The starting design was a 65-residue helical minibinder directed at the CRISPR system Cms protein Csm2 from Eubacteriales. All the structures and outcomes here were computed, not measured.

Target: MKLTEENYVEIAEQVIKKLHEEKNQKGQPIGIVTTSKIRNLLSMTANIYNDVVNTKSEHLSNEVIGRINYLKLRFVYEAGREQKVKRLVETAQILQCLDAIKGSRSQYILFSRYMEALVAYRKFYEKDE

Starting binder: ESSESELIRRLLKLARRVYRRAKKKGDKEMMDDVRAMFAAFIEKFKDHDGDDLENIKEALKEFTQ

Here is the predicted structure of the unmutated complex.
């Protein structure tokens, strides 16, 4: 999925609404991963984000591209450890969004903002216990 | 086929790419992180039968050479 300045906020809300509304086979709400966990997932982007915003070139360096590949690996790993993270990663198409970056500075920044929007909407729609 | 098996296949492909690049560049911290991820996955899945666990174990052997 390729994010745009015009669509990433709306997509983030649609993702969170879907996760909020999903129910198990017994008709019980499944729930969204906790605010603490989704913020932890967002924080995984932070070190790369700082380097990316300090770069003037639209084409990211091979070093940064390698770190984005590591970030993809981290998302797959976290999804494999926790079912609610897997639901978030799949529904938000996080791996597809990361694949669509293709070394673009602007696309990585949009991905980071998309993650921020997911956190904001998660806090809006569900309360932690 | 299953979404869990698809995630494991993607994990294996990404991990090999990340590890091989890290090894070529001498990035020992990232190599260690990949190893730690796979060790944690083996521990999580140690009681499961199937090809997925064996594939994870085989990848870890590659990463420890």
């Amino acid at each position: 999925m390729k994010l745009t300045e015009e669509n990433y906020v709306e997509i983030a809300e649609q993702v969170i609404k879907k996760l909020h509304e999903e129910k198990n086979q017994k008709g019980q709400p499944i729930g969204i991963v906790t605010t603490s966990k989704i913020r932890n997932l967002l924080s995984m982007t932070a070190n790369i984000y700082n380097d990316v915003v300090n770069t003037k070139s639209e084409h990211l360096s091979n070093e940064v591209i390698g770190r984005i590949n590591y970030l993809k690996l981290r998302f797959v790993y976290e999804a494999g450890r926790e079912q609610k993270v897997k639901r978030l990663v799949e529904t938000a198409q996080i791996l597809q969004c990361l694949d669509a970056i293709k070394g673009s500075r602007s696309q990585y920044i949009l991905f980071s903002r998309y993650m921020e929007a997911l956190v904001a909407y998660r806090k809006f729609y569900e309360k932690d216990e | 086929e299953s979404s869990e098996s698809e995630l494991i296949r993607r994990l294996l492909k990404l991990a090999r790419r990340v590890y091989r690049r890290a090894k070529k560049k001498g990035d020992k911290e990232m190599m260690d992180d990949v190893r730690a991820m796979f060790a944690a996955f083996i521990e999580k899945f140690k009681d499961h039968d199937g090809d997925d666990l064996e594939n994870i174990k085989e990848a870890l052997k590659e990463f420890t050479q």

The binder laid its first two helices against a helical face of Csm2. From the first, Leu7, Leu11, Leu14, Ala15 and Val18 covered a largely hydrophobic strip around the target's Leu73 and Val76, flanked by hydrogen bonds from Ser3 and Arg21. From the second, Met30, Asp33, Met37, Phe41 and Lys44 followed the target's Tyr70, Tyr77 and Arg81. Each step was made on the template, the best design up to that point.

## Step 1: Leu7 and Val18

Leu7 went to Tyr and Val18 to Leu. The leucine had rested on target Val76, Ala79 and Lys86, the valine on Asn69, Tyr70 and Leu73. The pair was classed as strongly reducing predicted affinity. No reliable binding pose emerged; either larger side chain could have crowded the interface.

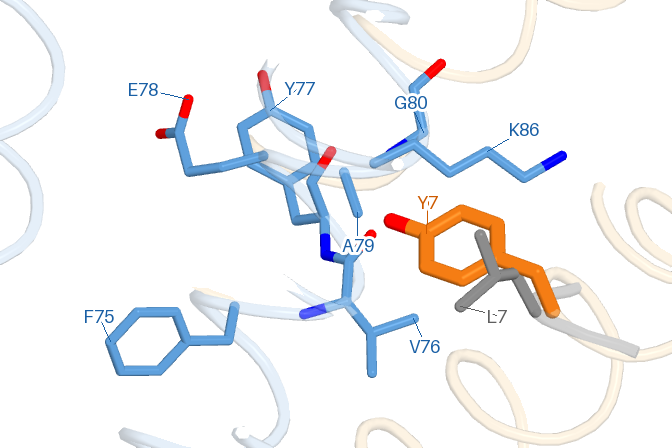
Leu7 to Tyr overlaid on the earlier pose near target Val76, Ala79 and Lys86, with the old side chain gray, the new one orange and target residues blue. Dashes in these pictures mark polar contacts in a single prediction; a bond that most other predictions lack is treated as absent in the text.

## Step 2: Ser3 and Asp33

Ser3, hydrogen-bonded to target Lys86, became Tyr, while Asp33, against target Tyr70, became Glu. Applied together, these were predicted to be very detrimental to binding. The binder's placement became uncertain, perhaps because both sites suit short polar side chains.

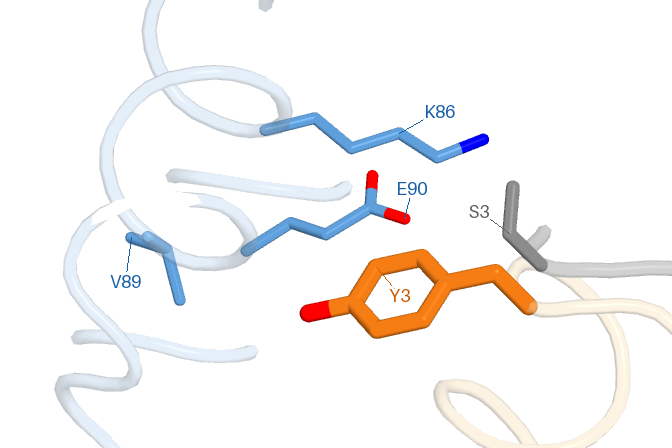
Ser3 to Tyr beside target Lys86, Val89 and Glu90.

## Step 3: Glu4 and Lys44

Glu4 to Ala was paired with Lys44 to Val. The glutamate had grazed target Lys86, and the lysine lay against Arg81. With both made, predicted affinity fell steeply. No convincing complex formed, possibly through lost charge pairing or valine's poor fit in a helix.

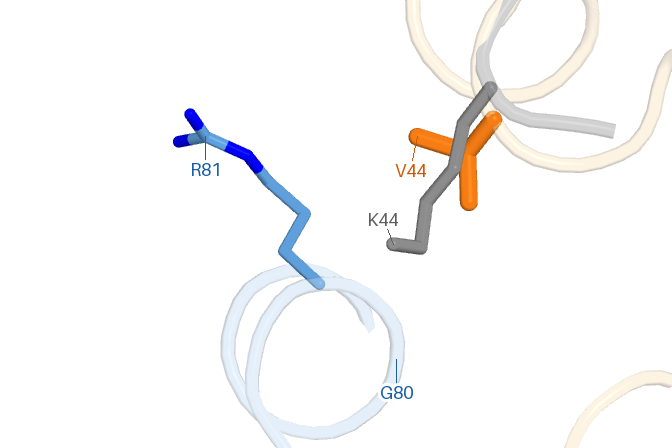
Lys44 to Val overlaid on the earlier pose by target Gly80 and Arg81.

## Step 4: Leu11 and Phe41

Leu11 went to Val and Phe41 to Leu. The former had contacted target Leu73, Val76 and Tyr77, the latter Tyr77, Gly80 and Arg81. This mutant fell in the strongly affinity-reducing class, by prediction. It had no dependable pose, and shrinking two neighbors of Tyr77 probably left the interface underfilled.

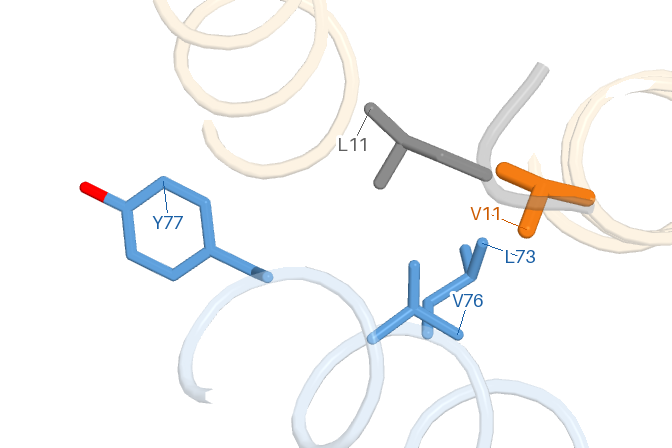
Leu11 to Val facing target Leu73, Val76 and Tyr77.

## Step 5: Arg21 and Phe41

Arg21, hydrogen-bonded to the backbone of target Asn62, became Ala, and Phe41, spanning target Tyr77, Gly80 and Arg81, became Met. The combination was predicted to be detrimental to binding. Ala21 made no lasting contact and Met41 kept only Tyr77, although the binder's Met30 and Val34 picked up target Arg67 and Tyr70, respectively. Losing the broad aromatic ring may have mattered, but the two effects were not separated.

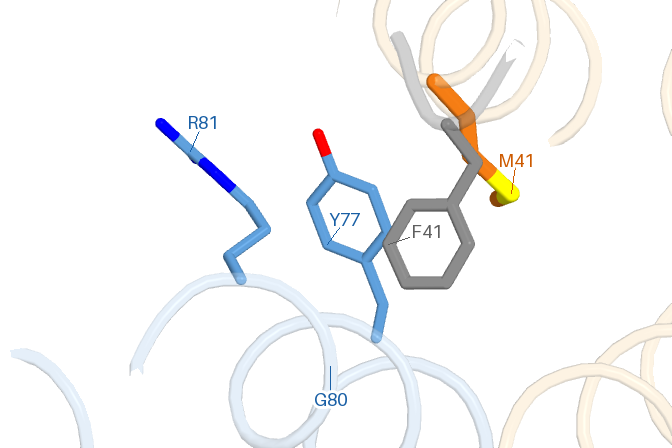
Phe41 to Met beside target Tyr77, Gly80 and Arg81.

## Step 6: Glu4

Glu4, in marginal contact with target Lys86, was changed to Lys. With this substitution, computed affinity dropped sharply. The pose was no longer well defined. So light a contact hardly explains that, though a positive charge near Lys86 could be repulsive.

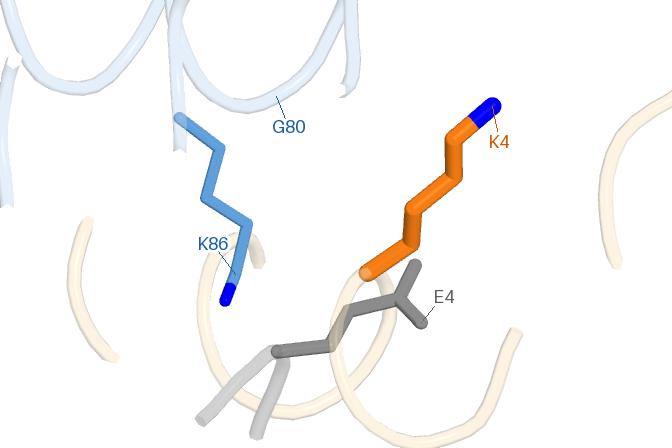
Glu4 to Lys near target Gly80 and Lys86.

## Step 7: Arg10

Arg10, which only brushed target Val76 and Leu95, became Glu. The prediction classed this as strongly affinity-reducing. No trustworthy pose remained. The target's Asp99 lay nearby, so the reversal plausibly replaced attraction with repulsion.

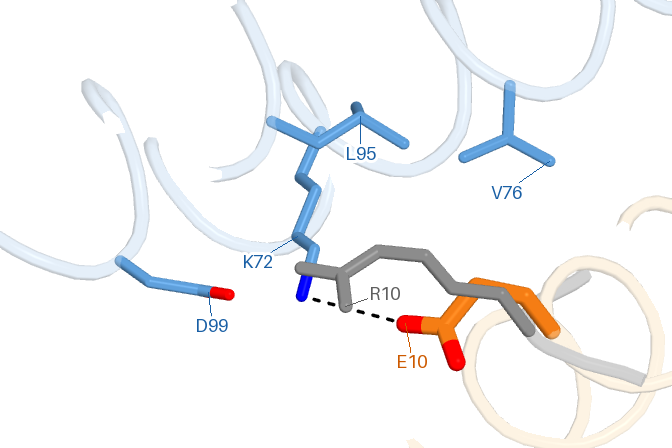
Arg10 to Glu among target Lys72, Val76, Leu95 and Asp99.

## Step 8: Arg21 and Lys44

Arg21 to Gln came with Lys44 to Tyr, at positions that had touched target Asn62 and Arg81, respectively. In this binder, the pair was expected to be very harmful to binding. The complex could not be placed with confidence, and the old contacts did not reveal which substitution was responsible.

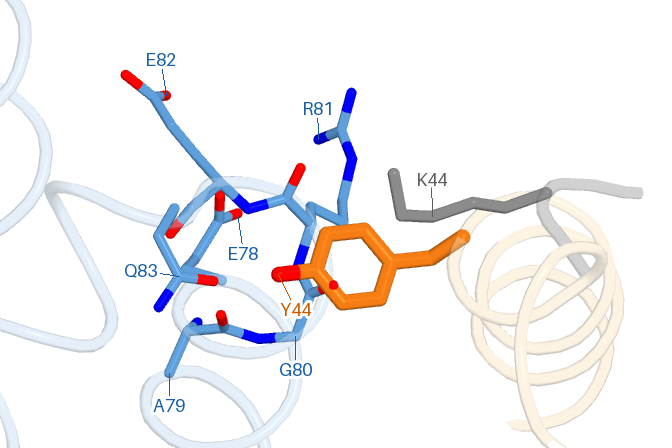
Lys44 to Tyr overlaid on the earlier pose near target Gly80 and Arg81.

## Step 9: Arg21 and Asp33

Arg21 became Thr and Asp33 became Phe; they had met target Asn62 and Tyr70, respectively. Once both were made, modelled affinity plunged. No settled pose was found. A phenyl ring might have crowded Tyr70, though the threonine could also have contributed.

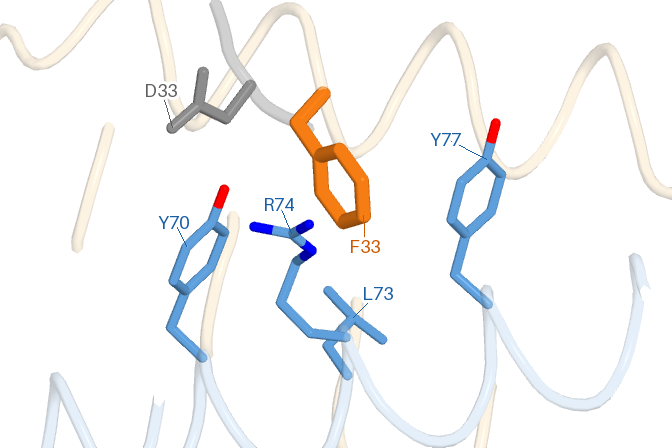
Asp33 to Phe beside target Tyr70, Leu73, Arg74 and Tyr77.

## Step 10: Val18

Val18 to Leu was now made alone, where the valine nestled among target Asn69, Tyr70 and Leu73. It was classed as strongly lowering predicted affinity. The pose was again unreliable, suggesting little room for one more carbon or a different branching. This substitution would have been enough to account for step 1, leaving Tyr7 unjudged.

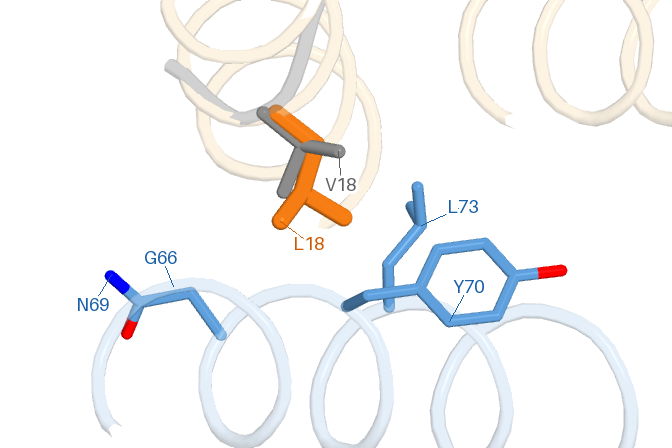
Val18 to Leu overlaid on the earlier pose by target Asn69, Tyr70 and Leu73.

## Step 11: Arg10

Arg10, at the fringe of target Val76 and Leu95, was changed to Asn. This was predicted to be highly detrimental to binding. No clear pose survived. Since a neutral residue failed as glutamate had, repulsion was unlikely to be the whole story; arginine's reach and positive charge probably both counted.

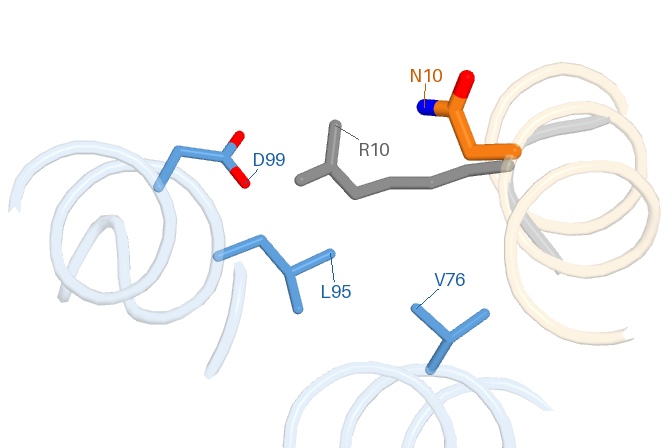
Arg10 to Asn overlaid on the earlier pose near target Val76, Leu95 and Asp99.

## Step 12: Phe45

Phe45, which just reached target Gly80, became Tyr. With the hydroxyl added, predicted affinity climbed, and this design became the template. Tyr45 held no consistent target contact in this model, so the contacts left the gain unexplained.

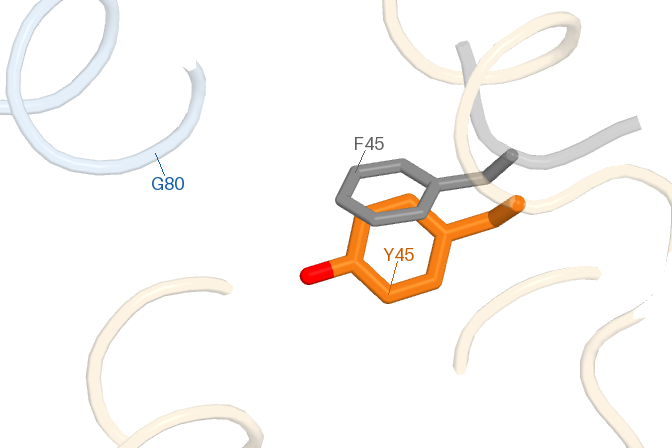
Phe45 to Tyr near target Gly80.

## Step 13: Leu11 and Arg21

Leu11 went to Asp and Arg21 to Val. In the new template, the leucine lay on target Val76 and Tyr77, and the arginine still bonded to the Asn62 backbone. The computed classification was strongly affinity-reducing. There was no credible pose. Burying a carboxylate against a hydrophobic patch was the likelier cause, though it was not tested alone.

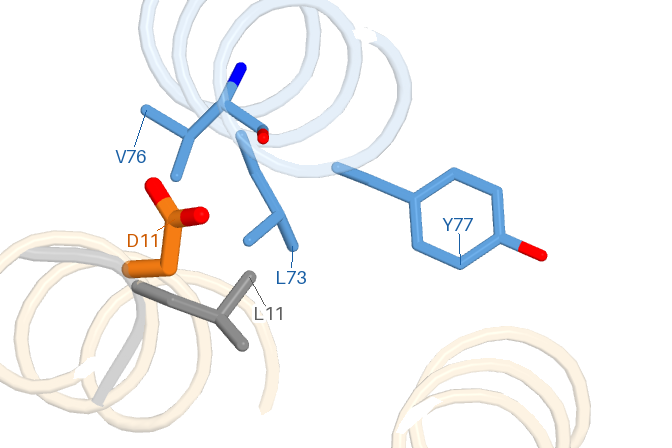
Leu11 to Asp overlaid on the earlier pose facing target Leu73, Val76 and Tyr77.

## Step 14: Leu11

Leu11, against target Val76 and Tyr77, became Phe. Applied to this template, the substitution was predicted to benefit binding, and it was carried forward. Phe11 reached target Leu73 as well, while the binder's Ala15 lost its hold there. Tyr45 now lay against target Gly80 and hydrogen-bonded to its backbone. The larger ring seemed to fill the patch better, consistent with the poor showing of the pairs containing Val11 or Asp11.

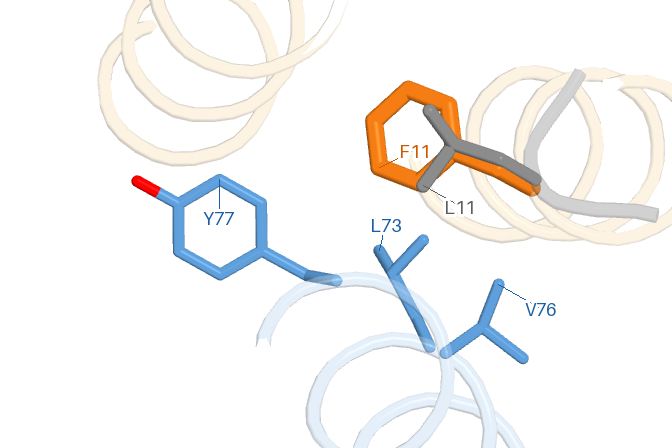
Leu11 to Phe against target Leu73, Val76 and Tyr77.

## Step 15: Arg21 and Phe38

Arg21 to Ala was combined with Phe38 to Met. The arginine had by now formed a salt bridge with target Glu63, whereas the phenylalanine had no regular target contact. With the two in place, expected affinity rose, and both entered the template. Neither new residue touched the target steadily, but the binder's Leu14 gained target Val76 and its Met37 lost Tyr70. The helices may have resettled slightly. Neither substitution could be credited alone, but Arg21 was evidently dispensable here.

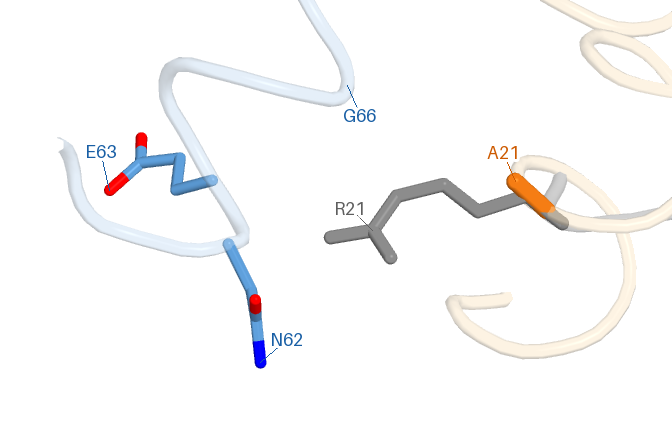
Arg21 to Ala near target Asn62, Glu63 and Gly66.

## Step 16: Lys44

Lys44, now only skimming target Gly80 and Arg81, became Glu. The mutant was classed as neutral for predicted affinity and was not kept. Glu44 settled against Arg81 without a salt bridge; charge at this edge apparently mattered little.

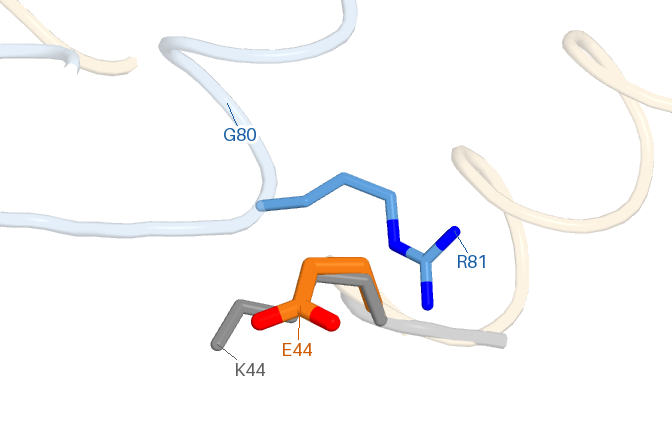
Lys44 to Glu beside target Gly80 and Arg81.

## Step 17: Arg16 and Asp52

Arg16 and, in the third helix, Asp52 both became Gln. Neither had held a target contact. The pair was predicted to be about neutral for binding, so the template stood. The glutamines also stayed off the interface, which probably explained the indifference.

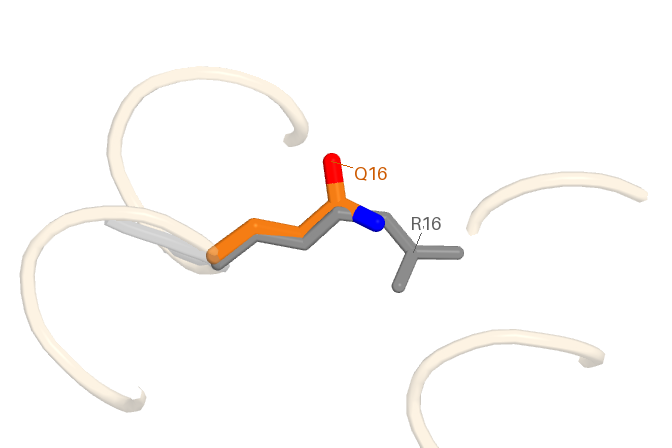
Arg16 to Gln, with no target residue close enough to draw.

## Step 18: Ala15

Ala15, lightly touching target Leu73, became Asn. With that change, predicted affinity fell a long way. Asn15 still only grazed Leu73, but the binder's Leu14 lost target Val76, and its Phe41 lost Tyr77 and Gly80. A larger, polar residue with weak helix propensity probably disturbed the seating of both helices.

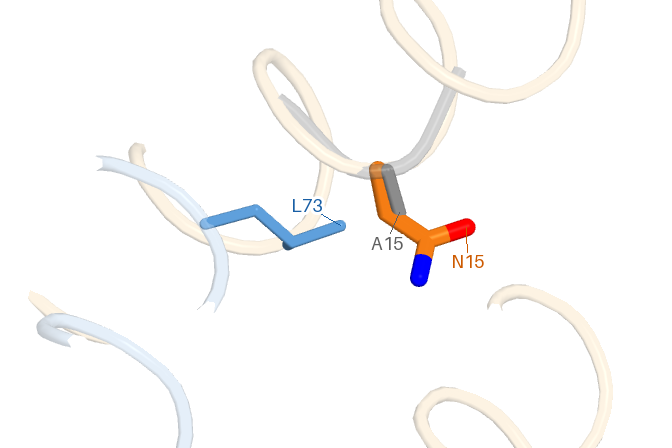
Ala15 to Asn next to target Leu73.

## Step 19: Met30

Met30, resting on target Tyr70, became Leu. The computed classification was affinity-neutral, and the template was retained. Leu30 kept the Tyr70 contact, and the binder's Arg17 gained one with target Asn69. Either hydrophobic side chain seemed adequate to cover the ring.

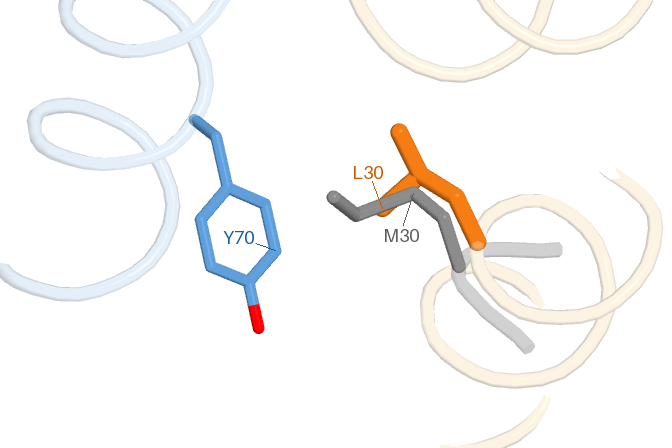
Met30 to Leu against target Tyr70.

## The final design

The best design came from step 15 and carried Leu11 to Phe, Arg21 to Ala, Phe38 to Met and Phe45 to Tyr. Its interface was confidently modelled, and its predicted binding was far better than the starting design's.

Final binder: ESSESELIRRFLKLARRVYRAAKKKGDKEMMDDVRAMMAAFIEKYKDHDGDDLENIKEALKEFTQ

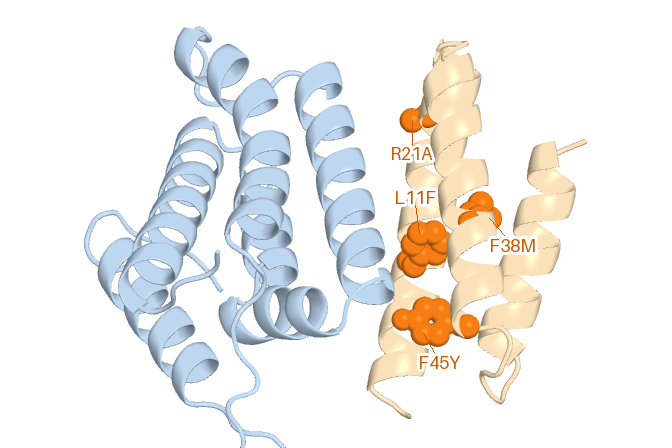
The final complex, with the target pale blue, the binder pale orange and the substituted side chains as orange spheres.

The predictions favored a well-filled hydrophobic center over the target's Leu73, Val76 and Tyr77: an aromatic ring at binder position 11, supported by Leu7, Leu14, Met37 and Phe41. Beside it they preferred the small Ala15 and Val18, while Met or Leu served at 30.

Around the rim they favored Arg10, which in the final model lay on target Val76 and Leu95 and formed a salt bridge with Asp99, and Tyr45, bonded to the backbone of target Gly80. Binder Ser3 hydrogen-bonded to target Lys86 and Glu90, and binder Asp33 to target Tyr70, though neither was varied alone. Binder positions 16, 21, 44 and 52 looked less demanding, at least in the later templates.

The predictions argued against Lys at binder position 4, Glu or Asn at 10, Asn at 15 and Leu at 18. Less certainly, since those substitutions came in pairs, they also disfavored smaller or charged residues at 11 and giving up the ring at 41.